Target, a GGDEF domain-containing protein from Actinomycetota: MKDLSEIAAQIFFVNNGEIDLLTGAIAQSRFDQIIKRDMQLSRRNQTQLVIISASLNLENYLETKNQIDLNQIKIEVESELIKTHFQLQNIFRQSDCICRISTTGFWIFLTGTDKSTGDQLLTRACDLLPSYLDLAISYQNDEDSQLDWYAQIDKLHFPK

Starting binder, a 63-residue minibinder: MKTYKDVLEENKDFLTEEQMEFFAKVIEKMKKEAKKLSLFSEERFQRRMSAFLSTIIRIMKKL

Predicted structure:
């Protein structure tokens, strides 16, 4: 019988450099390239860069289950992540980039979006997505490097 | 910054040696893959892993 430690470590999180093989979301290496290019363009065009963080809260998700069946948890979580990626695709535009950034989560890079539109999209996502998805938004500061900005988003995505 | 090894040590009275070795092996394998990214940061990696591991252990204690 598998225990939870084995199950959590075995949640499928593998990519080919372009896409996540579980969900079809963009892999981090491709996402990094897109952000790098757009950060250079944003300085020229004086445009806002926005990332929404979406994280499956495992504790809250598992609380929706009346019985924790350890043999099924991996399959259920993986199915939920696949479902989540499809839900994100339906909420955000095809021009927005959805990256599988972590075992249980995604970052969505919103192209051509100002702060007001970003806030409205976050509100809409909160209304449409299950409550066990933790959602947050981050606006790039001109003074921050890509790594500095990512570190700020990590604090939203991986809270203590 | 708290590391994943700090999290393991904090929970050594709850975790078996086998569980501790398993977590360390998996996380170090993830680290090898993460280092292939141009934007790798040890600090970011440790934040991600310590948070993930803490969450898993907290769930295990509720079961």
């Amino acid at each position: 019988m598998k225990d939870l430690s084995e199950i959590a470590a075995q949640i499928f999180f593998v990519n080919n450099g372009e896409i996540d093989l579980l969900t079809g979301a963009i892999a981090q290496s491709r996402f990094d390239q897109i952000i790098k290019r757009d950060m250079q363009l944003s300085r020229r065009n004086q445009t806002q860069l926005v990332i929404i963080s979406a994280s499956l809260n495992l504790e809250n998700y598992l609380e929706t289950k009346n019985q924790i069946d350890l043999n099924q948890i991996k399959i259920e979580v993986e199915s939920e992540l696949i479902k989540t990626h499809f839900q994100l695709q339906n909420i955000f535009r095809q021009s927005d980039c959805i990256c599988r950034i972590s075992t249980t989560g995604f970052w969505i890079f919103l192209t051509g979006t100002d702060k007001s539109t970003g806030d409205q999209l976050l509100t809409r996502a909160c209304d449409l997505l299950p409550s066990y998805l933790d959602l947050a938004i981050s606006y790039q500061n001109d003074e921050d490097s890509q790594l500095d900005w990512y570190a700020q988003i990590d604090k939203l995505h991986f809270p203590k | 910054m708290k590391t994943y090894k700090d999290v393991l040590e904090e929970n050594k009275d709850f975790l078996t040696e086998e569980q501790m070795e398993f977590f360390a092996k998996v996380i170090e394998k993830m680290k090898k893959e993460a280092k292939k990214l141009s934007l790798f940061s040890e600090e970011r990696f440790q934040r991600r892993m310590s948070a993930f591991l803490s969450t898993i252990i907290r769930i295990m204690k509720k079961l």

The site has several patches. The binder's second helix lies against target S5, E6 and A9, and the following loop reaches target Q28, S29, D32, Q146, L147 and Y150. Its third helix runs from target D154 and F158, past T103, to a hydrophobic patch of L4, L58 and L62 beside the acidic E59.

Every structure and binding outcome here is computed, not measured. Each variant is made from, and compared with, the best design so far, called the parent sequence.

## Variant 1: S41R

Q: Could S41R cost the binder some of its grip on the target?

A: Yes, the predicted grip loosens. In the binder's loop, S41 rests against target L147. With arginine there, the binder cannot be placed reliably. A long, charged side chain may be a poor neighbor for that leucine. S41 stays.

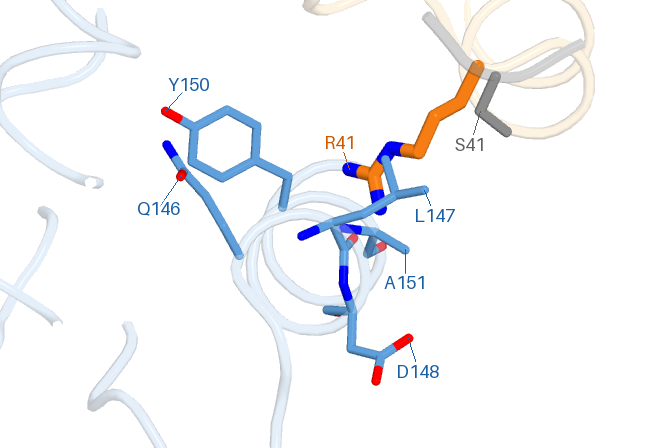
S41R laid onto the parent's pose, with the old side chain in gray, the new one in orange, and target residues including Q146, L147 and Y150 in blue. Only one of the repeated predictions is pictured each time, with dashes for its possible hydrogen bonds; the text goes by what most predictions agree on, which may be fewer bonds.

## Variant 2: R58K

Q: Is binding to the target lower or higher after R58K?

A: Lower, by prediction. Binder R58, in the third helix, lies against target E59 and forms a salt bridge with it. Lysine keeps the charge, yet the binding mode becomes uncertain, suggesting that arginine's reach or broad guanidinium group matters too. R58 stays.

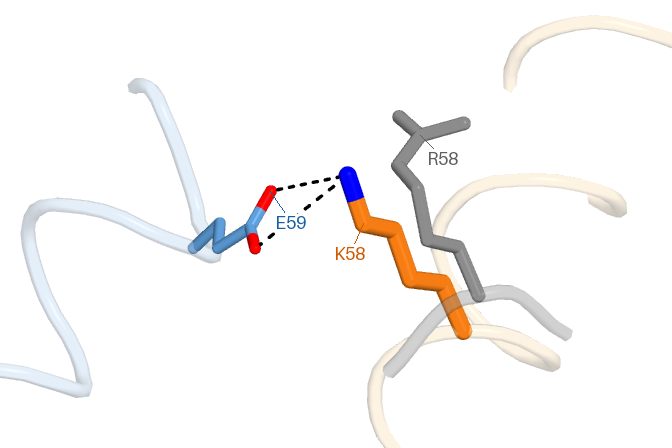
R58K beside target E59.

## Variant 3: I56A

Q: Does I56A weaken the interaction between binder and target?

A: Yes, it weakens the modelled interaction. I56, in the binder's third helix, touches target A8, and the alanine variant has no dependable placement. Two facing alanines probably leave a gap that isoleucine fills. The change is dropped.

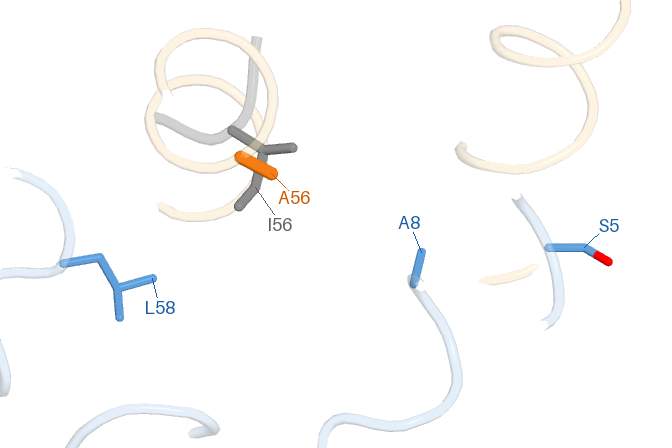
I56A with target S5, A8 and L58.

## Variant 4: F52I

Q: Is F52I something I'd regret ordering, binding-wise?

A: Probably; predicted binding gets worse. Binder F52, in the third helix, leans on target T103. With isoleucine, no convincing complex emerges. It may cover less surface than the ring while offering the threonine no polar partner in return. The parent sequence is unchanged.

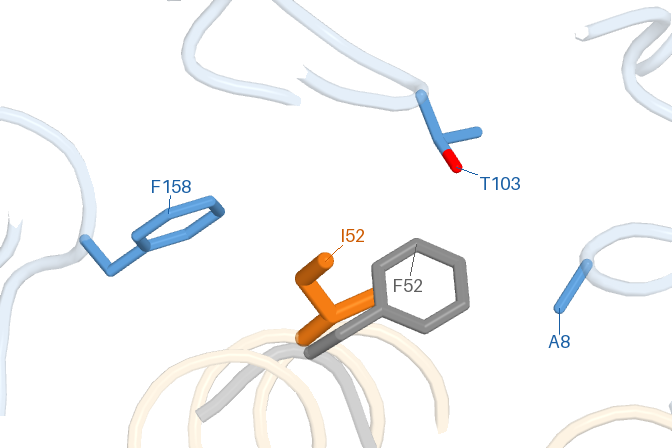
F52I with target A8, T103 and F158.

## Variant 5: F52E

Q: Could F52E loosen the binder's hold on the target?

A: No, the predicted hold tightens greatly. Where phenylalanine simply touches target T103, glutamate hydrogen-bonds to both its backbone and its side chain, and also lies against T103 and F158. A carboxylate can accept bonds from an amide NH and a hydroxyl, which plausibly explains the gain.

The binder also shifts. Its T55 meets target L58, while its R47 leaves target K155 and its I59 leaves target E59. F52E is carried forward in the new parent sequence.

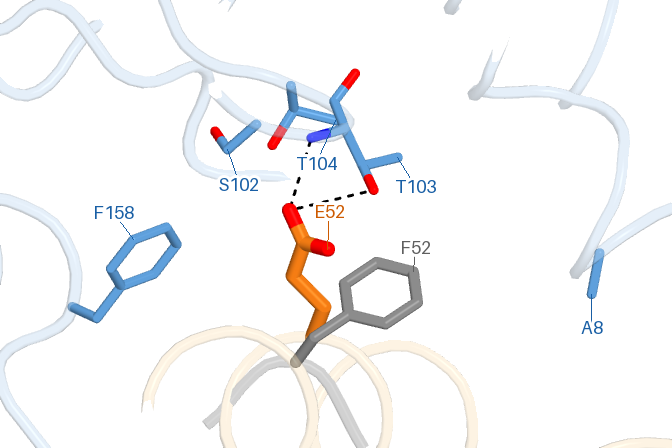
F52E with target residues including S102, T103, T104 and F158.

## Variant 6: I59Y

Q: Does binding end up lower or higher with I59Y?

A: Much lower, in the prediction. Binder I59, late in the third helix, nestles against target L58 and L62. Tyrosine keeps L62 but trades L58 for I73. Binder L39 replaces S41 against target L147, and binder R47 loses target D154. A large ring with a polar tip seems to suit this leucine patch poorly. I59 stays.

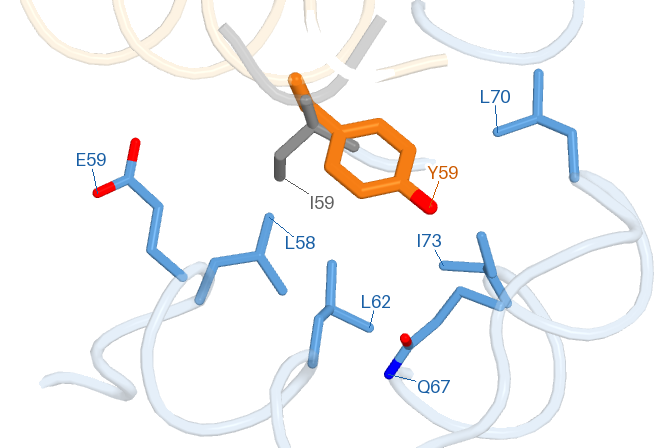
I59Y with target residues including L58, L62 and I73.

## Variant 7: I59R

Q: Does I59R weaken the interaction?

A: Yes, the computed interaction is far weaker. Isoleucine gives target L58 and L62 a nonpolar partner, whereas arginine leaves the binder's position unresolved. The cost of burying a charge among leucines is a likely cause. The change is dropped.

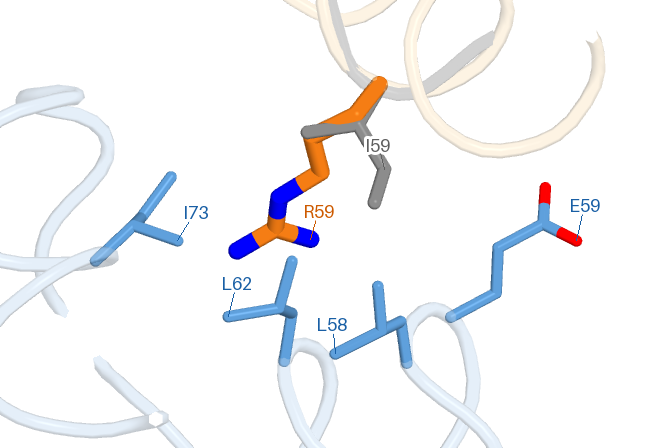
I59R laid onto the parent's pose, near target L58, E59, L62 and I73.

## Variant 8: I59W

Q: Would I regret ordering I59W, binding-wise?

A: Probably; binding is expected to get worse. Tryptophan keeps target L58 and L62 and adds L4 and I73. Binder V26 gains target F12, and binder L39 takes over target L147 from S41. The added contacts do not explain the loss, though a compact side chain may simply fit more comfortably. I59 stays.

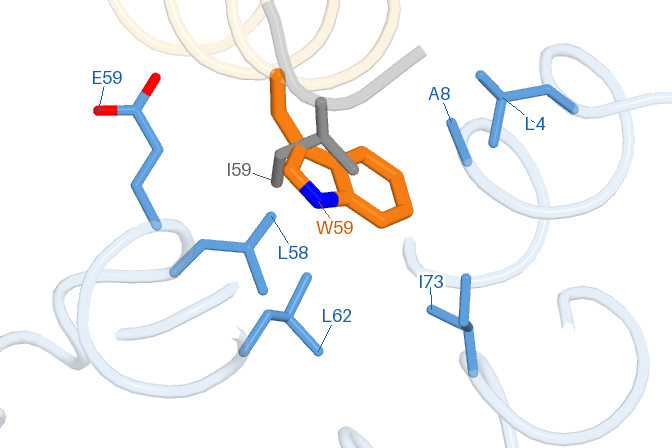
I59W with target residues including L4, L58, L62 and I73.

## Variant 9: R48D

Q: Could R48D cost the binder some of its grip?

A: Yes, the modelled grip loosens sharply. Binder R48, in the third helix, hydrogen-bonds to the backbone of target I101 and lies along target F158. The aspartate variant yields no trustworthy complex. Aspartate is short and cannot donate that bond, so it probably sacrifices both contacts. R48 stays.

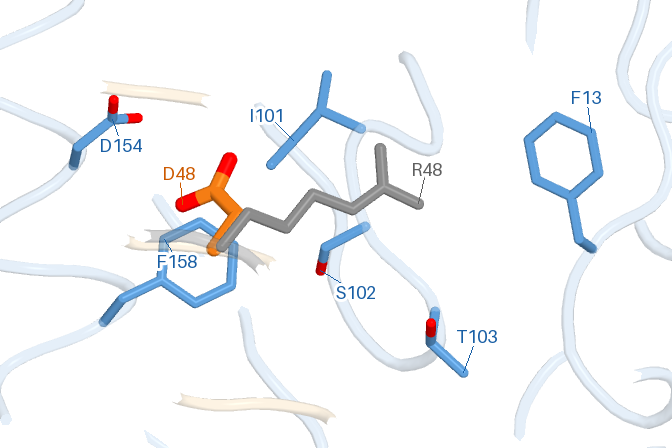
R48D laid onto the parent's pose, with target residues including I101, D154 and F158.

## Variant 10: F23L

Q: Is binding lower or higher after F23L?

A: Far lower, as predicted here. F23, in the binder's second helix, sits against target S5, and with leucine the docking becomes uncertain. That modest contact hardly explains so large a loss; the ring may also support the packing of the binder's helices. The change is dropped.

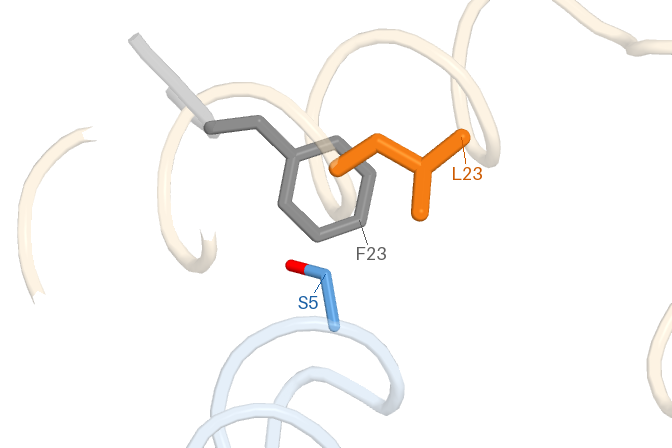
F23L beside target S5.

## Variant 11: Q19R

Q: Does Q19R weaken the binder's interaction with the target?

A: Yes, it is predicted to weaken it greatly. Binder Q19, in the second helix, touches target S5, but arginine finds no lasting partner. The binder moves, and although its R47 gains target K155, its L37 loses target S29, its L63 loses target I68, and its E52 loses the bond to the target's T103 backbone. These distant losses may account for much of the damage. Q19 stays.

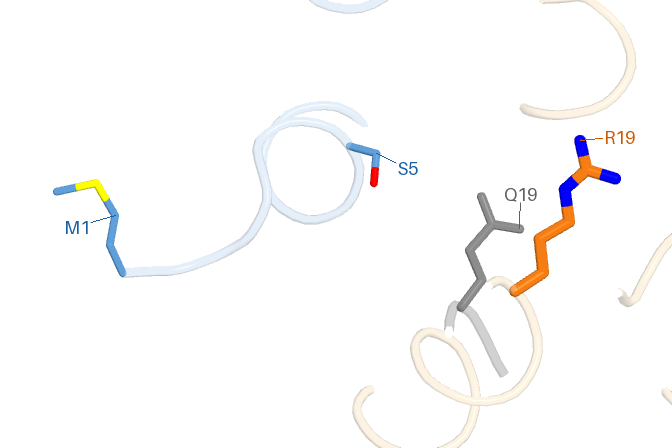
Q19R with target M1 and S5.

## Variant 12: E52K

Q: As far as binding goes, is E52K an order I'd regret?

A: Probably; predicted binding gets much worse. Binder E52 accepts hydrogen bonds from target T103 and touches target F158. The lysine variant cannot be docked with confidence, presumably because its positive amine cannot accept those bonds. E52 stays.

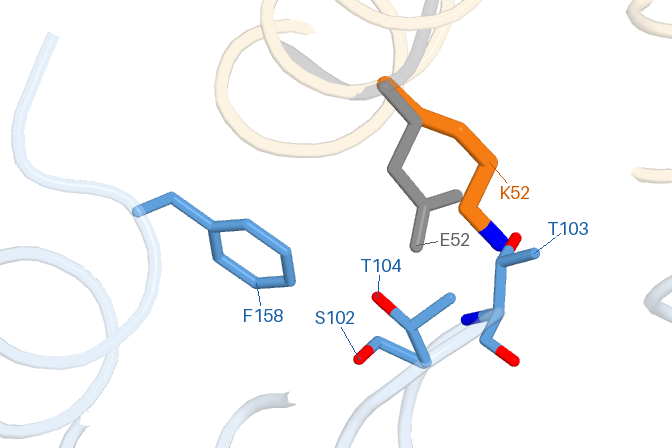
E52K laid onto the parent's pose, near target S102, T103, T104 and F158.

## Variant 13: M30V

Q: Could M30V cost the binder some of its hold?

A: No, the predicted hold stays about as before. In the binder's second helix, M30 touches target F13, while valine touches target V14 instead. Binder F23 and I27 pick up target F12, and binder R47 gains target K155. One hydrophobic arrangement appears to stand in for another. With no clear gain, the parent sequence keeps M30.

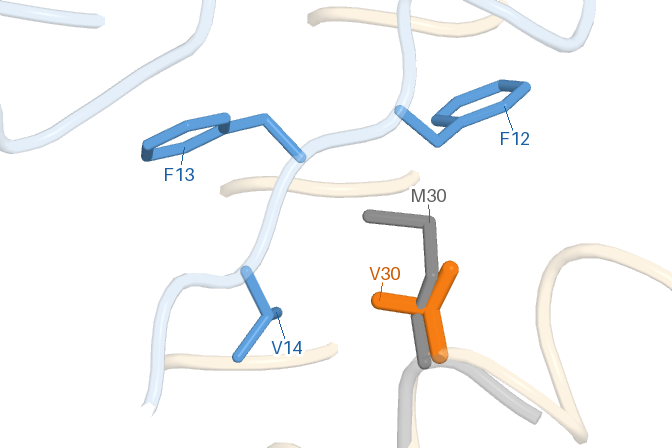
M30V with target F12, F13 and V14.

## Variant 14: F23V

Q: Is binding lower or higher with F23V?

A: Much lower, by computation. Valine loses the ring's contact with target S5 and makes no stable replacement. The binder shifts, bringing its F22 to target A8 and its R47 to target K155, while its L37 leaves target S29. Together with F23L, this suggests that smaller aliphatic side chains cannot fill the ring's place. F23 stays.

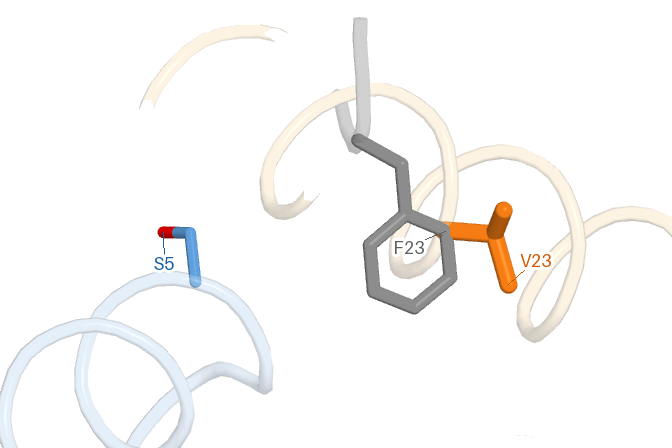
F23V beside target S5.

## Variant 15: L37Q

Q: Does L37Q make the interaction weaker?

A: Yes, the modelled interaction weakens. L37, in the binder's loop, covers target Q28 and S29, while glutamine retains only S29. Polar residues also offer carbon surface for packing, and branched leucine may cover it better than flexible glutamine. The change is dropped.

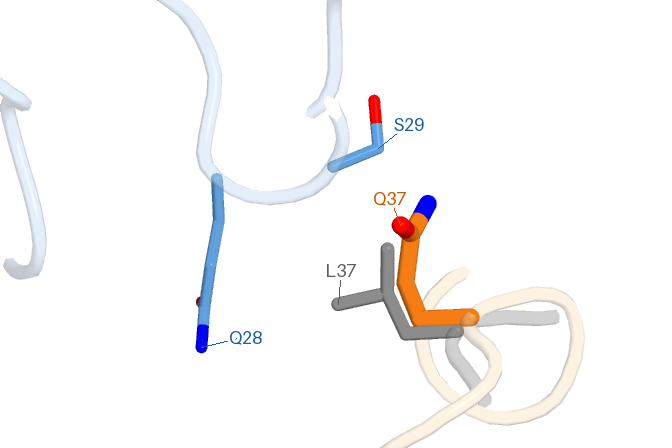
L37Q with target Q28 and S29.

## Variant 16: I59K

Q: Is I59K something I'd regret ordering for binding?

A: Probably; binding is expected to be far worse. In place of isoleucine's fit against target L58 and L62, lysine gives no reliable arrangement. As with arginine, nearby target E59 apparently cannot compensate for placing a charge on a hydrophobic patch. I59 stays.

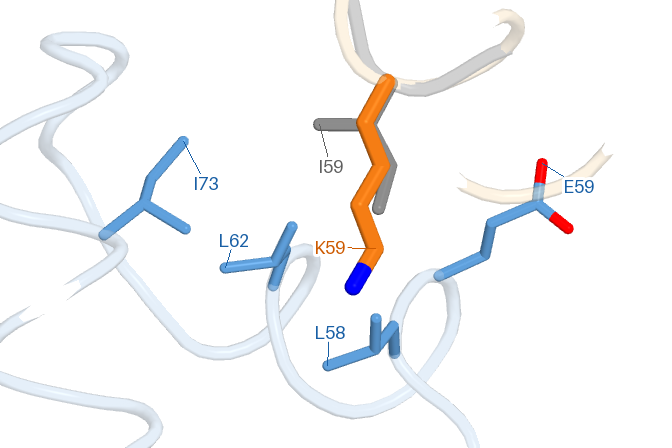
I59K laid onto the parent's pose, near target L58, E59, L62 and I73.

## Variant 17: R48F

Q: Could R48F loosen the binder's grip?

A: Yes, the computed grip loosens. Phenylalanine keeps arginine's contact with target F158 and adds S102, but gives up the hydrogen bond to the I101 backbone. Binder L63 also loses target I68. The retained packing may be why this costs less than R48D. R48 stays.

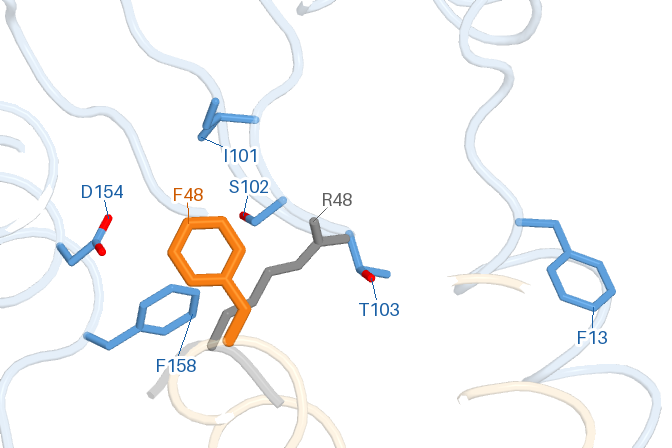
R48F with target residues including I101, S102 and F158.

## Variant 18: E52G

Q: Is binding lower or higher after E52G?

A: Far lower, in the prediction. Glycine removes the side chain that bonds to target T103 and touches target F158, and the binder's placement becomes doubtful. Glycine may also destabilize the third helix. The change is dropped.

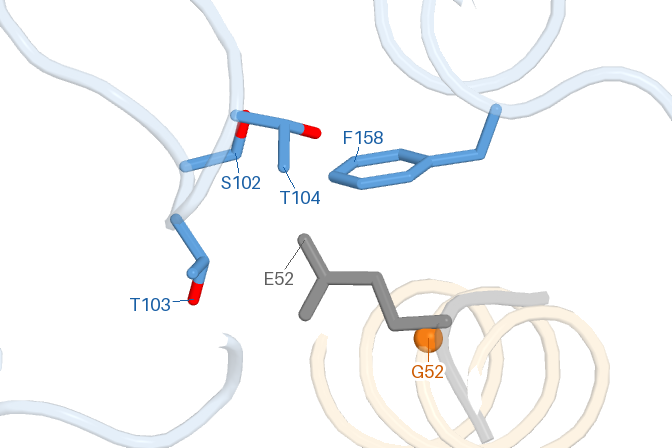
E52G with target S102, T103, T104 and F158.

## Variant 19: A51S

Q: Does A51S weaken the interaction between binder and target?

A: No, the predicted interaction tightens. At this third-helix position, alanine and serine both rest on target F158, so the local contact does not explain the gain. Elsewhere, binder M30 gains target V14, binder E33 hydrogen-bonds to target N16, and binder M60 meets target S5. The benefit may come from a subtle settling across the interface. A51S is carried forward.

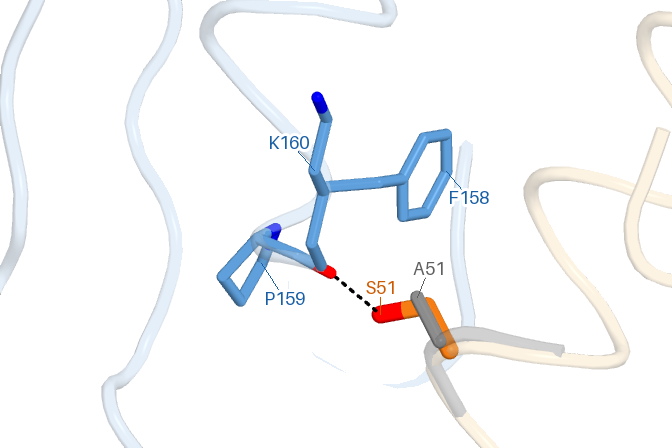
A51S with target F158, P159 and K160.

## What the target wants

The best design overall is F52E+A51S, predicted to bind far better than the starting binder, with a confidently modelled interface.

Final binder: MKTYKDVLEENKDFLTEEQMEFFAKVIEKMKKEAKKLSLFSEERFQRRMSSELSTIIRIMKKL

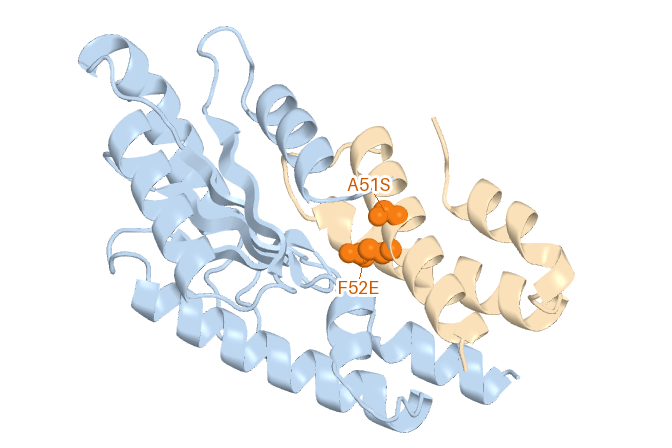
The whole final complex, with the target in pale blue, the binder in pale orange, and the side chains changed by F52E+A51S as orange spheres.

The predictions favor a polar center on the binder's third helix: E52 accepts hydrogen bonds from target T103, and R48 donates to the target backbone at I101 and, in the final complex, F13. Beside them, serine is preferred over alanine at binder position 51. Farther along, they favor compact hydrophobic side chains, with binder I56 against target A8 and binder I59 against target L58 and L62, plus arginine over lysine at binder position 58 to pair with target E59.

Elsewhere, they favor keeping binder Q19 and the aromatic F23 by target S5, binder L37 by target Q28, and the small binder S41 by target L147. Binder position 30 accepts methionine or valine about equally.

For predicted binding, the binder changes to avoid are isoleucine, lysine or glycine at 52, aspartate or phenylalanine at 48, positive charges or large rings at 59, smaller side chains at 23 or 56, glutamine at 37, and arginine at 19 or 41.